# Tuning a nanobody against a cytidyltransferase-like domain

An arginine projects from a helix beside a strand of three consecutive valines, putting a positive charge next to a hydrophobic patch. This is the site on the target, a cytidyltransferase-like domain-containing protein, and the binder is a 118-residue nanobody. All structures and binding outcomes here are computed predictions, and none has been measured.

Target sequence: MKLVYSYYVLDIVHKGHLLMMKNAKAIAGDDGKLIVGILTDEAVMEKKEKPILSFEERIELASAIKYVDVAVAQETYSPLPNVKRIKPDILMESTSHDEEAIEKAREYMDSINGKVVVLPYFPSQSSKEIKNSIKERS

Starting nanobody: EVQLVESGGGVVQPGGSLRLSCAASGFTLSDYWMYWYRQAAGIERELIATISTRGRIVYVDSVKGRFTISRDNSENTMYLQMNSLRAEDTGLYYCARLSRRGNPKAYWGQGTLVTVSS

Computed backbone of the complex, before any changes:
Amino acid sequence: MKLVYSYYVLDIVHKGHLLMMKNAKAIAGDDGKLIVGILTDEAVMEKKEKPILSFEERIELASAIKYVDVAVAQETYSPLPNVKRIKPDILMESTSHDEEAIEKAREYMDSINGKVVVLPYFPSQSSKEIKNSIKERS
Amino acid sequence: EVQLVESGGGVVQPGGSLRLSCAASGFTLSDYWMYWYRQAAGIERELIATISTRGRIVYVDSVKGRFTISRDNSENTMYLQMNSLRAEDTGLYYCARLSRRGNPKAYWGQGTLVTVSS
């Protein structure tokens, strides 16, 4: 059974999130599992503003997405504590994530014979751009 | 200027094979994460396979065992060998190169059409 891990804030769900999850589930396959980490408020606030939606709302939304097999809390901005606990076969990364953090994750995944997949950024919309657009309209 | 040019598409019967090529110019192909995607009519582009700078390869499950990604660094070209083709493999096949952070675009080729029909 192939385990794939990806992680998100998921404050405002958009097509970019769905495409990443779809691709991650396609890698896992029908007999594999996609585990999605949802950053807690504290995890997000290590680097960014507090999310608009509560953690409970964000993880419930994740659990409702058809590509997601399991949604779990990610209590740190870095995926590494969860990755070390879960030991997935594949860690999904995005070009929107910090390059140094991706390299640290790659080093760990190599040590357990796992793989990192970095997907290109598809920026038709982002949570930041959606929030800014809403502000300009009000 | 970064360019990607796909070729090798065509019409093939179920069970057949095709070899797609992605010729890169304006950059060294082995220095970047490279991707194959496909797009069937009416749906979003979907990932097929990726090859890292270190040569690590990942396939989506639906093509694993049937498709093989490879590259020839002397020709600056990536390939997709597609065997045991099925009707659901019909679509427009793109290669792509990873954008750097701070540049929001992936670089795409124009696509090459693969049609699997009897």
């Amino acid at each position: 059974m192939k385990l794939v891990y990806s992680y998100y804030v998921l404050d405002i769900v958009h097509k970019g999130h769905l495409l990443m999850m779809k691709n991650a589930k396609a890698i896992a396959g029908d007999d594999g599992k996609l585990i999605v980490g949802i950053l807690t408020d504290e995890a997000v606030m290590e680097k960014k503003e507090k999310p608009i939606l509560s953690f409970e709302e964000r993880i419930e939304l994740a659990s409702a997405i058809k590509y997601v097999d399991v949604a779990v809390a990610q209590e740190t901005y870095s995926p590494l504590p969860n990755v070390k606990r879960i030991k997935p076969d594949i860690l999904m990364e995005s070009t929107s994530h910090d390059e140094e953090a991706i390299e640290k994750a790659r080093e760990y995944m190599d040590s357990i014979n796992g793989k990192v997949v970095v997907l290109p950024y598809f920026p038709s919309q982002s949570s930041k751009e959606i929030k800014n657009s809403i502000k300009e309209r009000s | 200027e970064v360019q990607l040019v796909e070729s090798g598409g065509g019409v093939v019967q179920p069970g057949g094979s095709l070899r797609l090529s992605c010729a890169a110019s304006g950059f060294t192909l082995s220095d970047y994460w490279m991707y194959w995607y496909r797009q069937a009519a009416g749906i979003e582009r979907e990932l097929i396979a990726t090859i890292s700078t270190r040569g690590r390869i990942v396939y989506v499950d639906s093509v694993k065992g049937r498709f093989t990604i490879s590259r020839d660094n002397s020709e600056n070209t990536m390939y997709l060998q597609m065997n045991s083709l099925r009707a659901e493999d019909t679509g427009l096949y793109y290669c792509a190169r990873l954008s750097r952070r701070g540049n929001p675009k992936a670089y795409w080729g124009q696509g090459t059409l693969v049609t699997v029909s009897s």

Numbering runs sequentially along each chain, with no antibody scheme applied. Each step modifies the best design so far, called the parent.

## 1. Methionine in place of Ala106

The binder's Ala106, in CDR3, only grazes the target's Pro120 and Tyr121. Methionine here is predicted to boost binding and is carried forward. It packs against Pro120, probably because the longer nonpolar chain spans a gap that alanine cannot. Elsewhere, binder Pro104 gains contact with target Thr95, while binder Leu47 loses its backbone hydrogen bond to target Asn23 and its contact with Ile27.

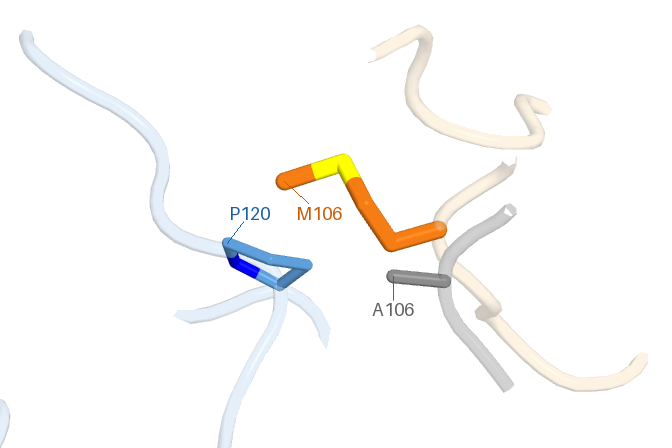
Methionine (orange) in place of Ala106 (gray), with target Pro120 in blue. Dashes in these pictures mark polar contacts in a single prediction; the text goes by what most predictions agree on, which may be fewer bonds.

## 2. Lysine in place of Ser52

Ser52, in the binder's CDR2, just brushes target Arg106. With lysine, predicted affinity decreases sharply. No reliable binding mode emerges, but a long cationic chain beside an arginine could bring both crowding and repulsion.

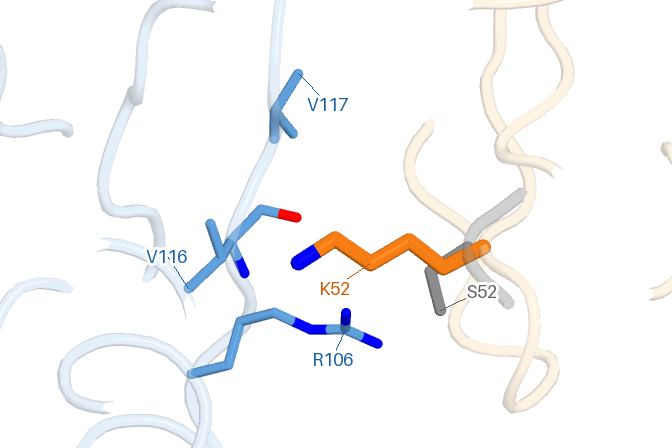
Lysine in place of Ser52, overlaid on the parent's pose near target Arg106, Val116 and Val117.

## 3. Alanine in place of Val58

Val58 of CDR2 nestles among the target's Ile27, Ile90, Lys115 and Val117. The alanine variant scores far below the parent and cannot be placed with confidence. Removing two methyl groups likely leaves this largely hydrophobic pocket underfilled.

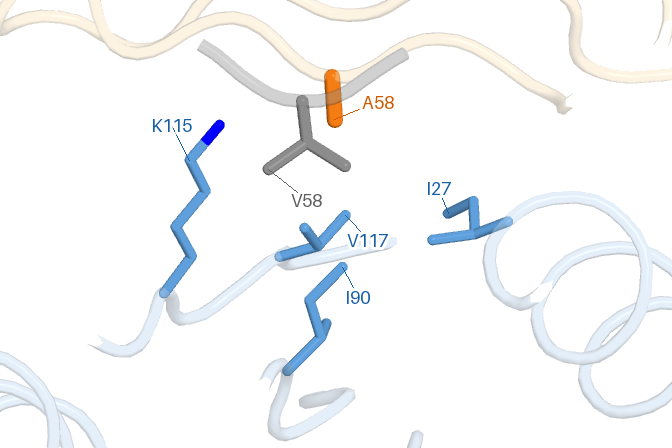
Alanine in place of Val58, with target Ile27, Ile90, Lys115 and Val117.

## 4. Isoleucine in place of Tyr35

In CDR1, Tyr35 hydrogen-bonds to the backbone of target Val118 and rests against Leu119. Isoleucine is predicted to destabilize the complex severely. The resulting geometry is uncertain, though a shorter side chain with no hydroxyl presumably forfeits both the reach and the hydrogen bond.

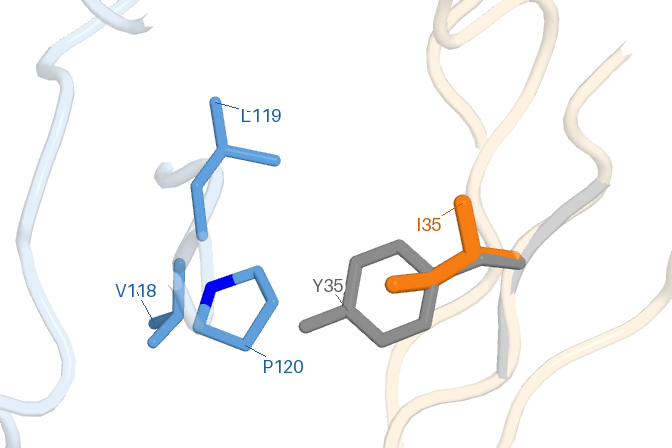
Isoleucine in place of Tyr35, overlaid on the parent's pose near target Val118, Leu119 and Pro120.

## 5. Phenylalanine in place of Trp33

Trp33 of CDR1 lies across the target's Val116, Val117 and Val118. Phenylalanine comes out behind in the prediction. It touches target Arg106 and Val118, so an aromatic ring still fits, but the smaller one probably buries less surface.

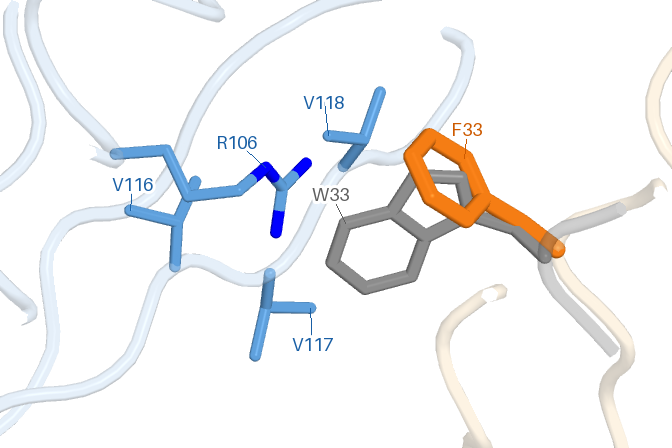
Phenylalanine in place of Trp33, with target Arg106 and Val116 through Val118.

## 6. Leucine in place of Arg56

Arg56 in CDR2 forms a salt bridge with target Asp110 and a hydrogen bond to the backbone of Gly114. This substitution is predicted to diminish binding greatly. Leucine finds no lasting partner, and binder Arg54 also loses its salt bridge to target Glu103. The likely problem is giving up polar contacts with nothing gained in return.

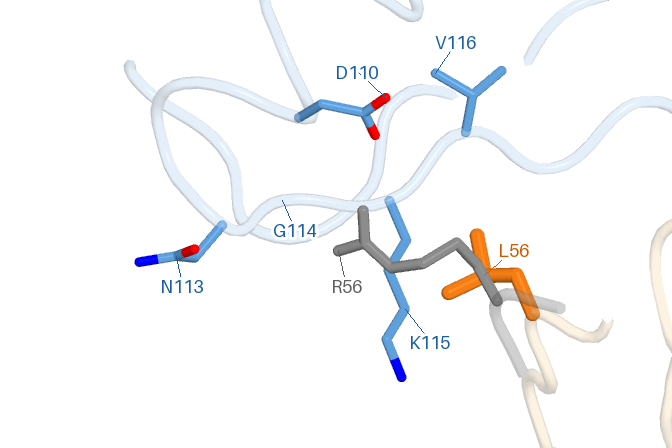
Leucine in place of Arg56, with target Asp110 and Asn113 through Val116.

## 7. Phenylalanine in place of Thr50

Thr50 of CDR2 sits against target Val117. Phenylalanine falls far behind in the prediction, with no dependable docking arrangement. The ring may simply be too large for the space that threonine occupies.

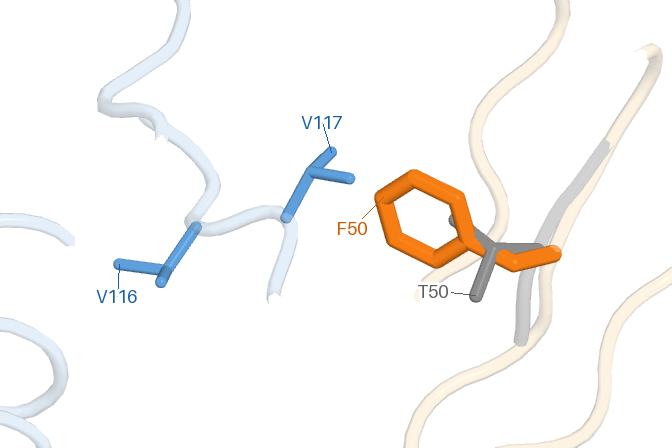
Phenylalanine in place of Thr50, overlaid on the parent's pose near target Val116 and Val117.

## 8. Leucine in place of Ile57

Ile57, also in CDR2, hydrogen-bonds through its backbone to target Lys115. Predicted affinity decreases with leucine. The hydrogen bond persists, so the contacts do not explain the drop.

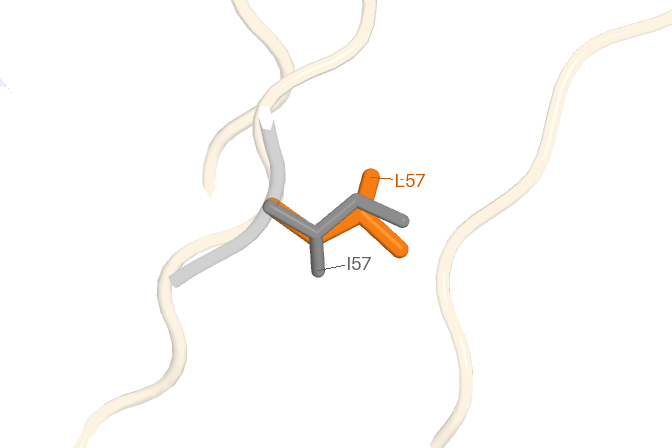
Leucine in place of Ile57, with no target residue near enough to draw.

## 9. Asparagine in place of Trp33, threonine in place of Arg100

Binder Trp33 covers the target's three valines, whereas Arg100 in CDR3 hardly reaches target Glu99. Together, the substitutions are predicted to destabilize the complex badly, leaving its structure uncertain. Losing the large ring is a plausible cause, but this step cannot separate the two effects.

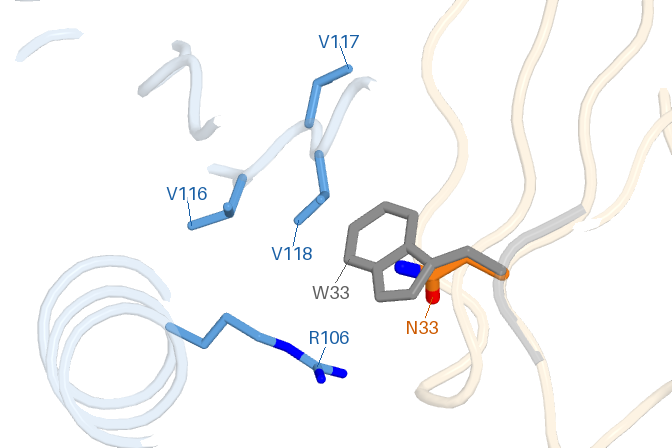
Asparagine in place of Trp33, overlaid on the parent's pose near target Arg106 and Val116 through Val118.

## 10. Threonine in place of Trp33

Here only the binder's Trp33, over the target's valines, changes. The variant scores far below the parent and has no convincing placement. Since phenylalanine costs less, this position seems to need a broad aromatic face.

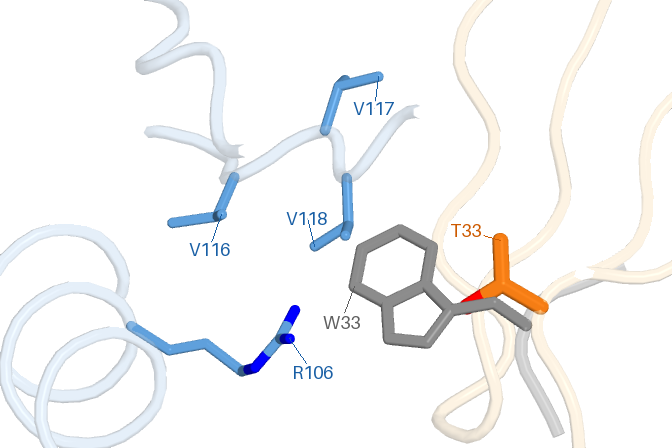
Threonine in place of Trp33, with target Arg106 and Val116 through Val118.

## 11. Tyrosine in place of Ser52, asparagine in place of Val58

In CDR2, Ser52 skims target Arg106, and Val58 occupies the pocket lined by target Ile27, Ile90, Lys115 and Val117. Predicted affinity decreases steeply for the pair, and no trustworthy complex results. Tyrosine may crowd the interface, asparagine may be too polar for the pocket, or both.

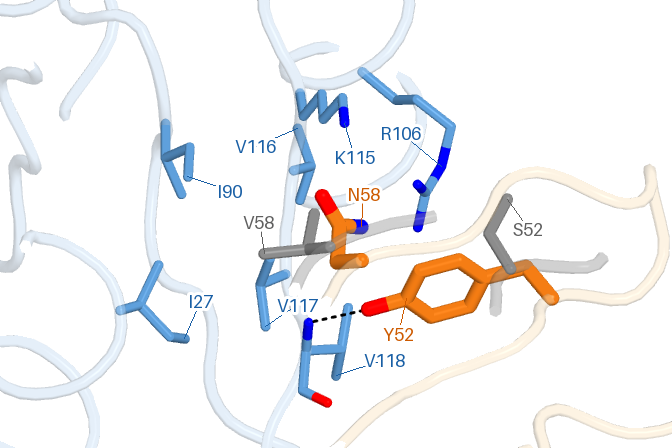
Tyrosine in place of Ser52 and asparagine in place of Val58, with target Ile27, Ile90, Arg106 and Lys115 through Val118.

## 12. Serine in place of Arg56, methionine in place of Pro104

Binder Arg56 holds the target's Asp110 and Gly114, while Pro104 in CDR3 leans on target Thr95. This combination is predicted to stabilize the complex and becomes the parent.

Ser56 makes only glancing contact with target Lys115, but Met104 reaches the target's Thr95, Glu99 and Ile102. Binder Leu47 regains target Ile27, and binder Leu98 now meets target Val118. The added packing plausibly outweighs the lost salt bridge, and serine may tolerate solvent better than leucine does in step 6. Neither substitution is tested alone, so the credit stays with the pair.

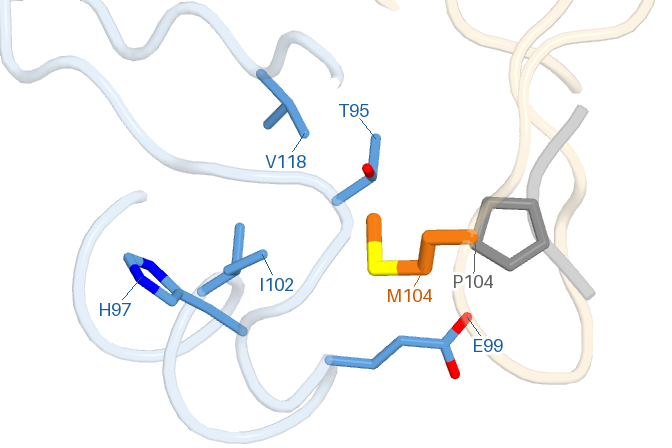
Methionine in place of Pro104, with target Thr95, His97, Glu99, Ile102 and Val118.

## 13. Tryptophan in place of Tyr35

The parent's Tyr35 contacts target Val118 and Leu119 and hydrogen-bonds to the Val118 backbone. Tryptophan is predicted to diminish binding by a wide margin.

It keeps the hydrogen bond and touches target Leu119 and Pro120, but the nanobody shifts. Binder Tyr37, Met106 and Trp108 pick up target Phe122, while binder Trp33, Val58 and Leu98 lose target Arg106, Ile90 and Val118, respectively. The larger ring appears to push the binder into a poorer overall fit.

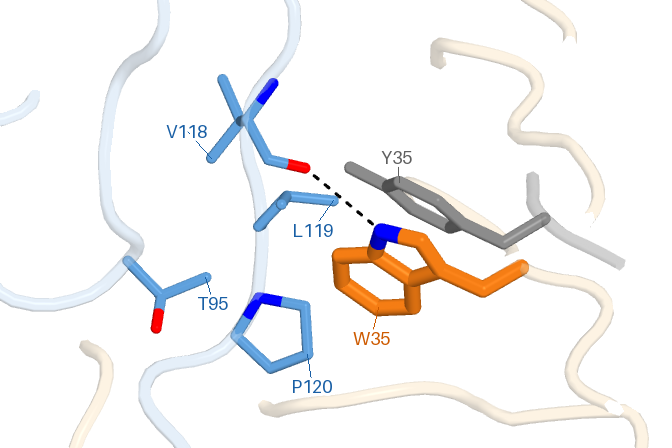
Tryptophan in place of Tyr35, with target Thr95, Val118, Leu119 and Pro120.

## 14. Arginine in place of Ser52, glutamate in place of Leu98

Binder Ser52 lies at the edge of target Arg106, and Leu98 in CDR3 presses on target Val118. The double substitution scores far below the parent, without a well-defined bound structure. Arginine could clash with or repel Arg106, and glutamate would put a charge against a valine. Either could be responsible.

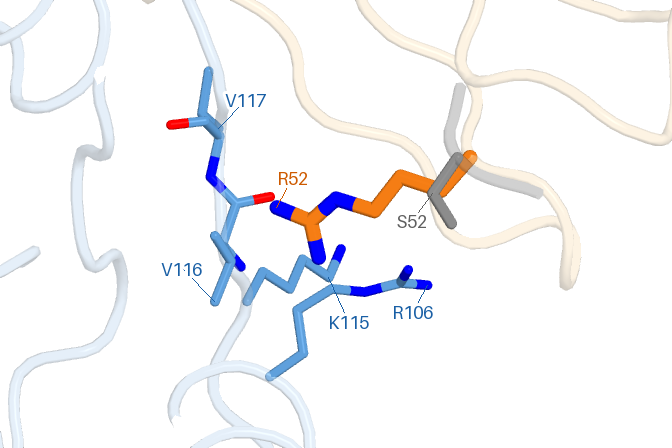
Arginine in place of Ser52, overlaid on the parent's pose near target Arg106 and Lys115 through Val117.

## 15. Methionine in place of Leu98

Binder Leu98, which contacts target Val118, now changes alone. Predicted affinity is essentially unchanged, and the parent keeps leucine. Methionine touches target Thr95, Leu119 and Pro120 instead, apparently an even trade in packing.

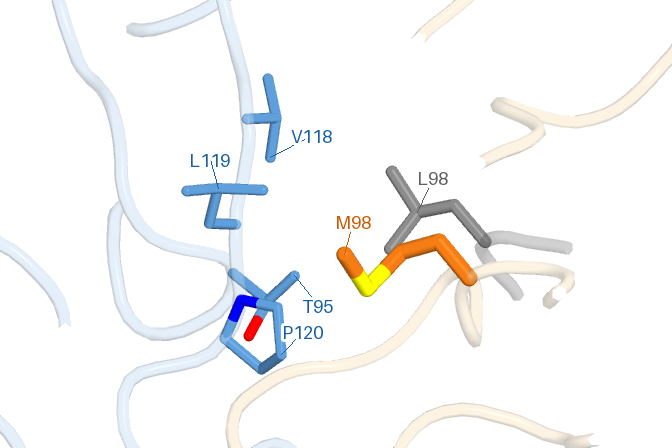
Methionine in place of Leu98, with target Thr95, Val118, Leu119 and Pro120.

## 16. Aspartate in place of Thr53

Thr53 in CDR2 has only marginal contact with target Arg106. Aspartate comes out ahead in the prediction and is kept. It forms a salt bridge with Arg106, and binder Glu44 gains a hydrogen bond to target Ser124. Charge pairing is the likely benefit, and it may also ease repulsion between that arginine and the binder's nearby Arg54.

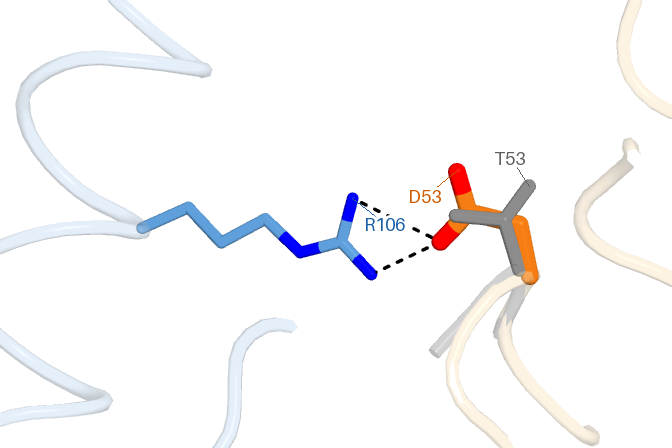
Aspartate in place of Thr53, with target Arg106.

## What this target wants from a binder

The best design in the series carries Asp53, Ser56, Met104 and Met106, and it comes out far ahead of the start in the prediction.

Final nanobody: EVQLVESGGGVVQPGGSLRLSCAASGFTLSDYWMYWYRQAAGIERELIATISDRGSIVYVDSVKGRFTISRDNSENTMYLQMNSLRAEDTGLYYCARLSRRGNMKMYWGQGTLVTVSS

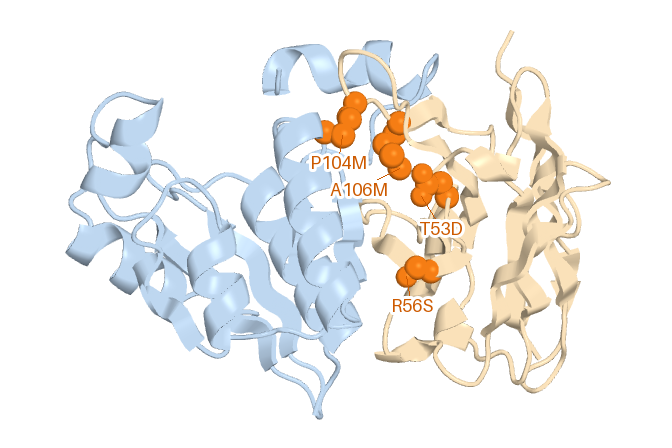
The final complex, with the target pale blue, the binder pale orange and side chains that differ from the start as orange spheres.

The predictions favor a closely fitted core along the target strand from Lys115 to Leu119. On the binder, that means tryptophan's broad ring at 33, a hydrogen-bonding tyrosine at 35, a compact threonine at 50 and a pocket-filling valine at 58. Isoleucine is preferred to leucine at 57, for unclear reasons. Framework residues Glu44, Leu47 and Asp61 also contact the target, but no step varies them.

Around that core, the predictions favor nonpolar reach in CDR3: methionine at 106, leucine or methionine at 98, and methionine at 104 when paired with serine at 56. They also favor a negative charge at binder position 53, facing target Arg106.

They disfavor bulky or cationic side chains at binder position 52, larger rings at 35 or 50, smaller residues at 33, 35 or 58, and leucine at 56.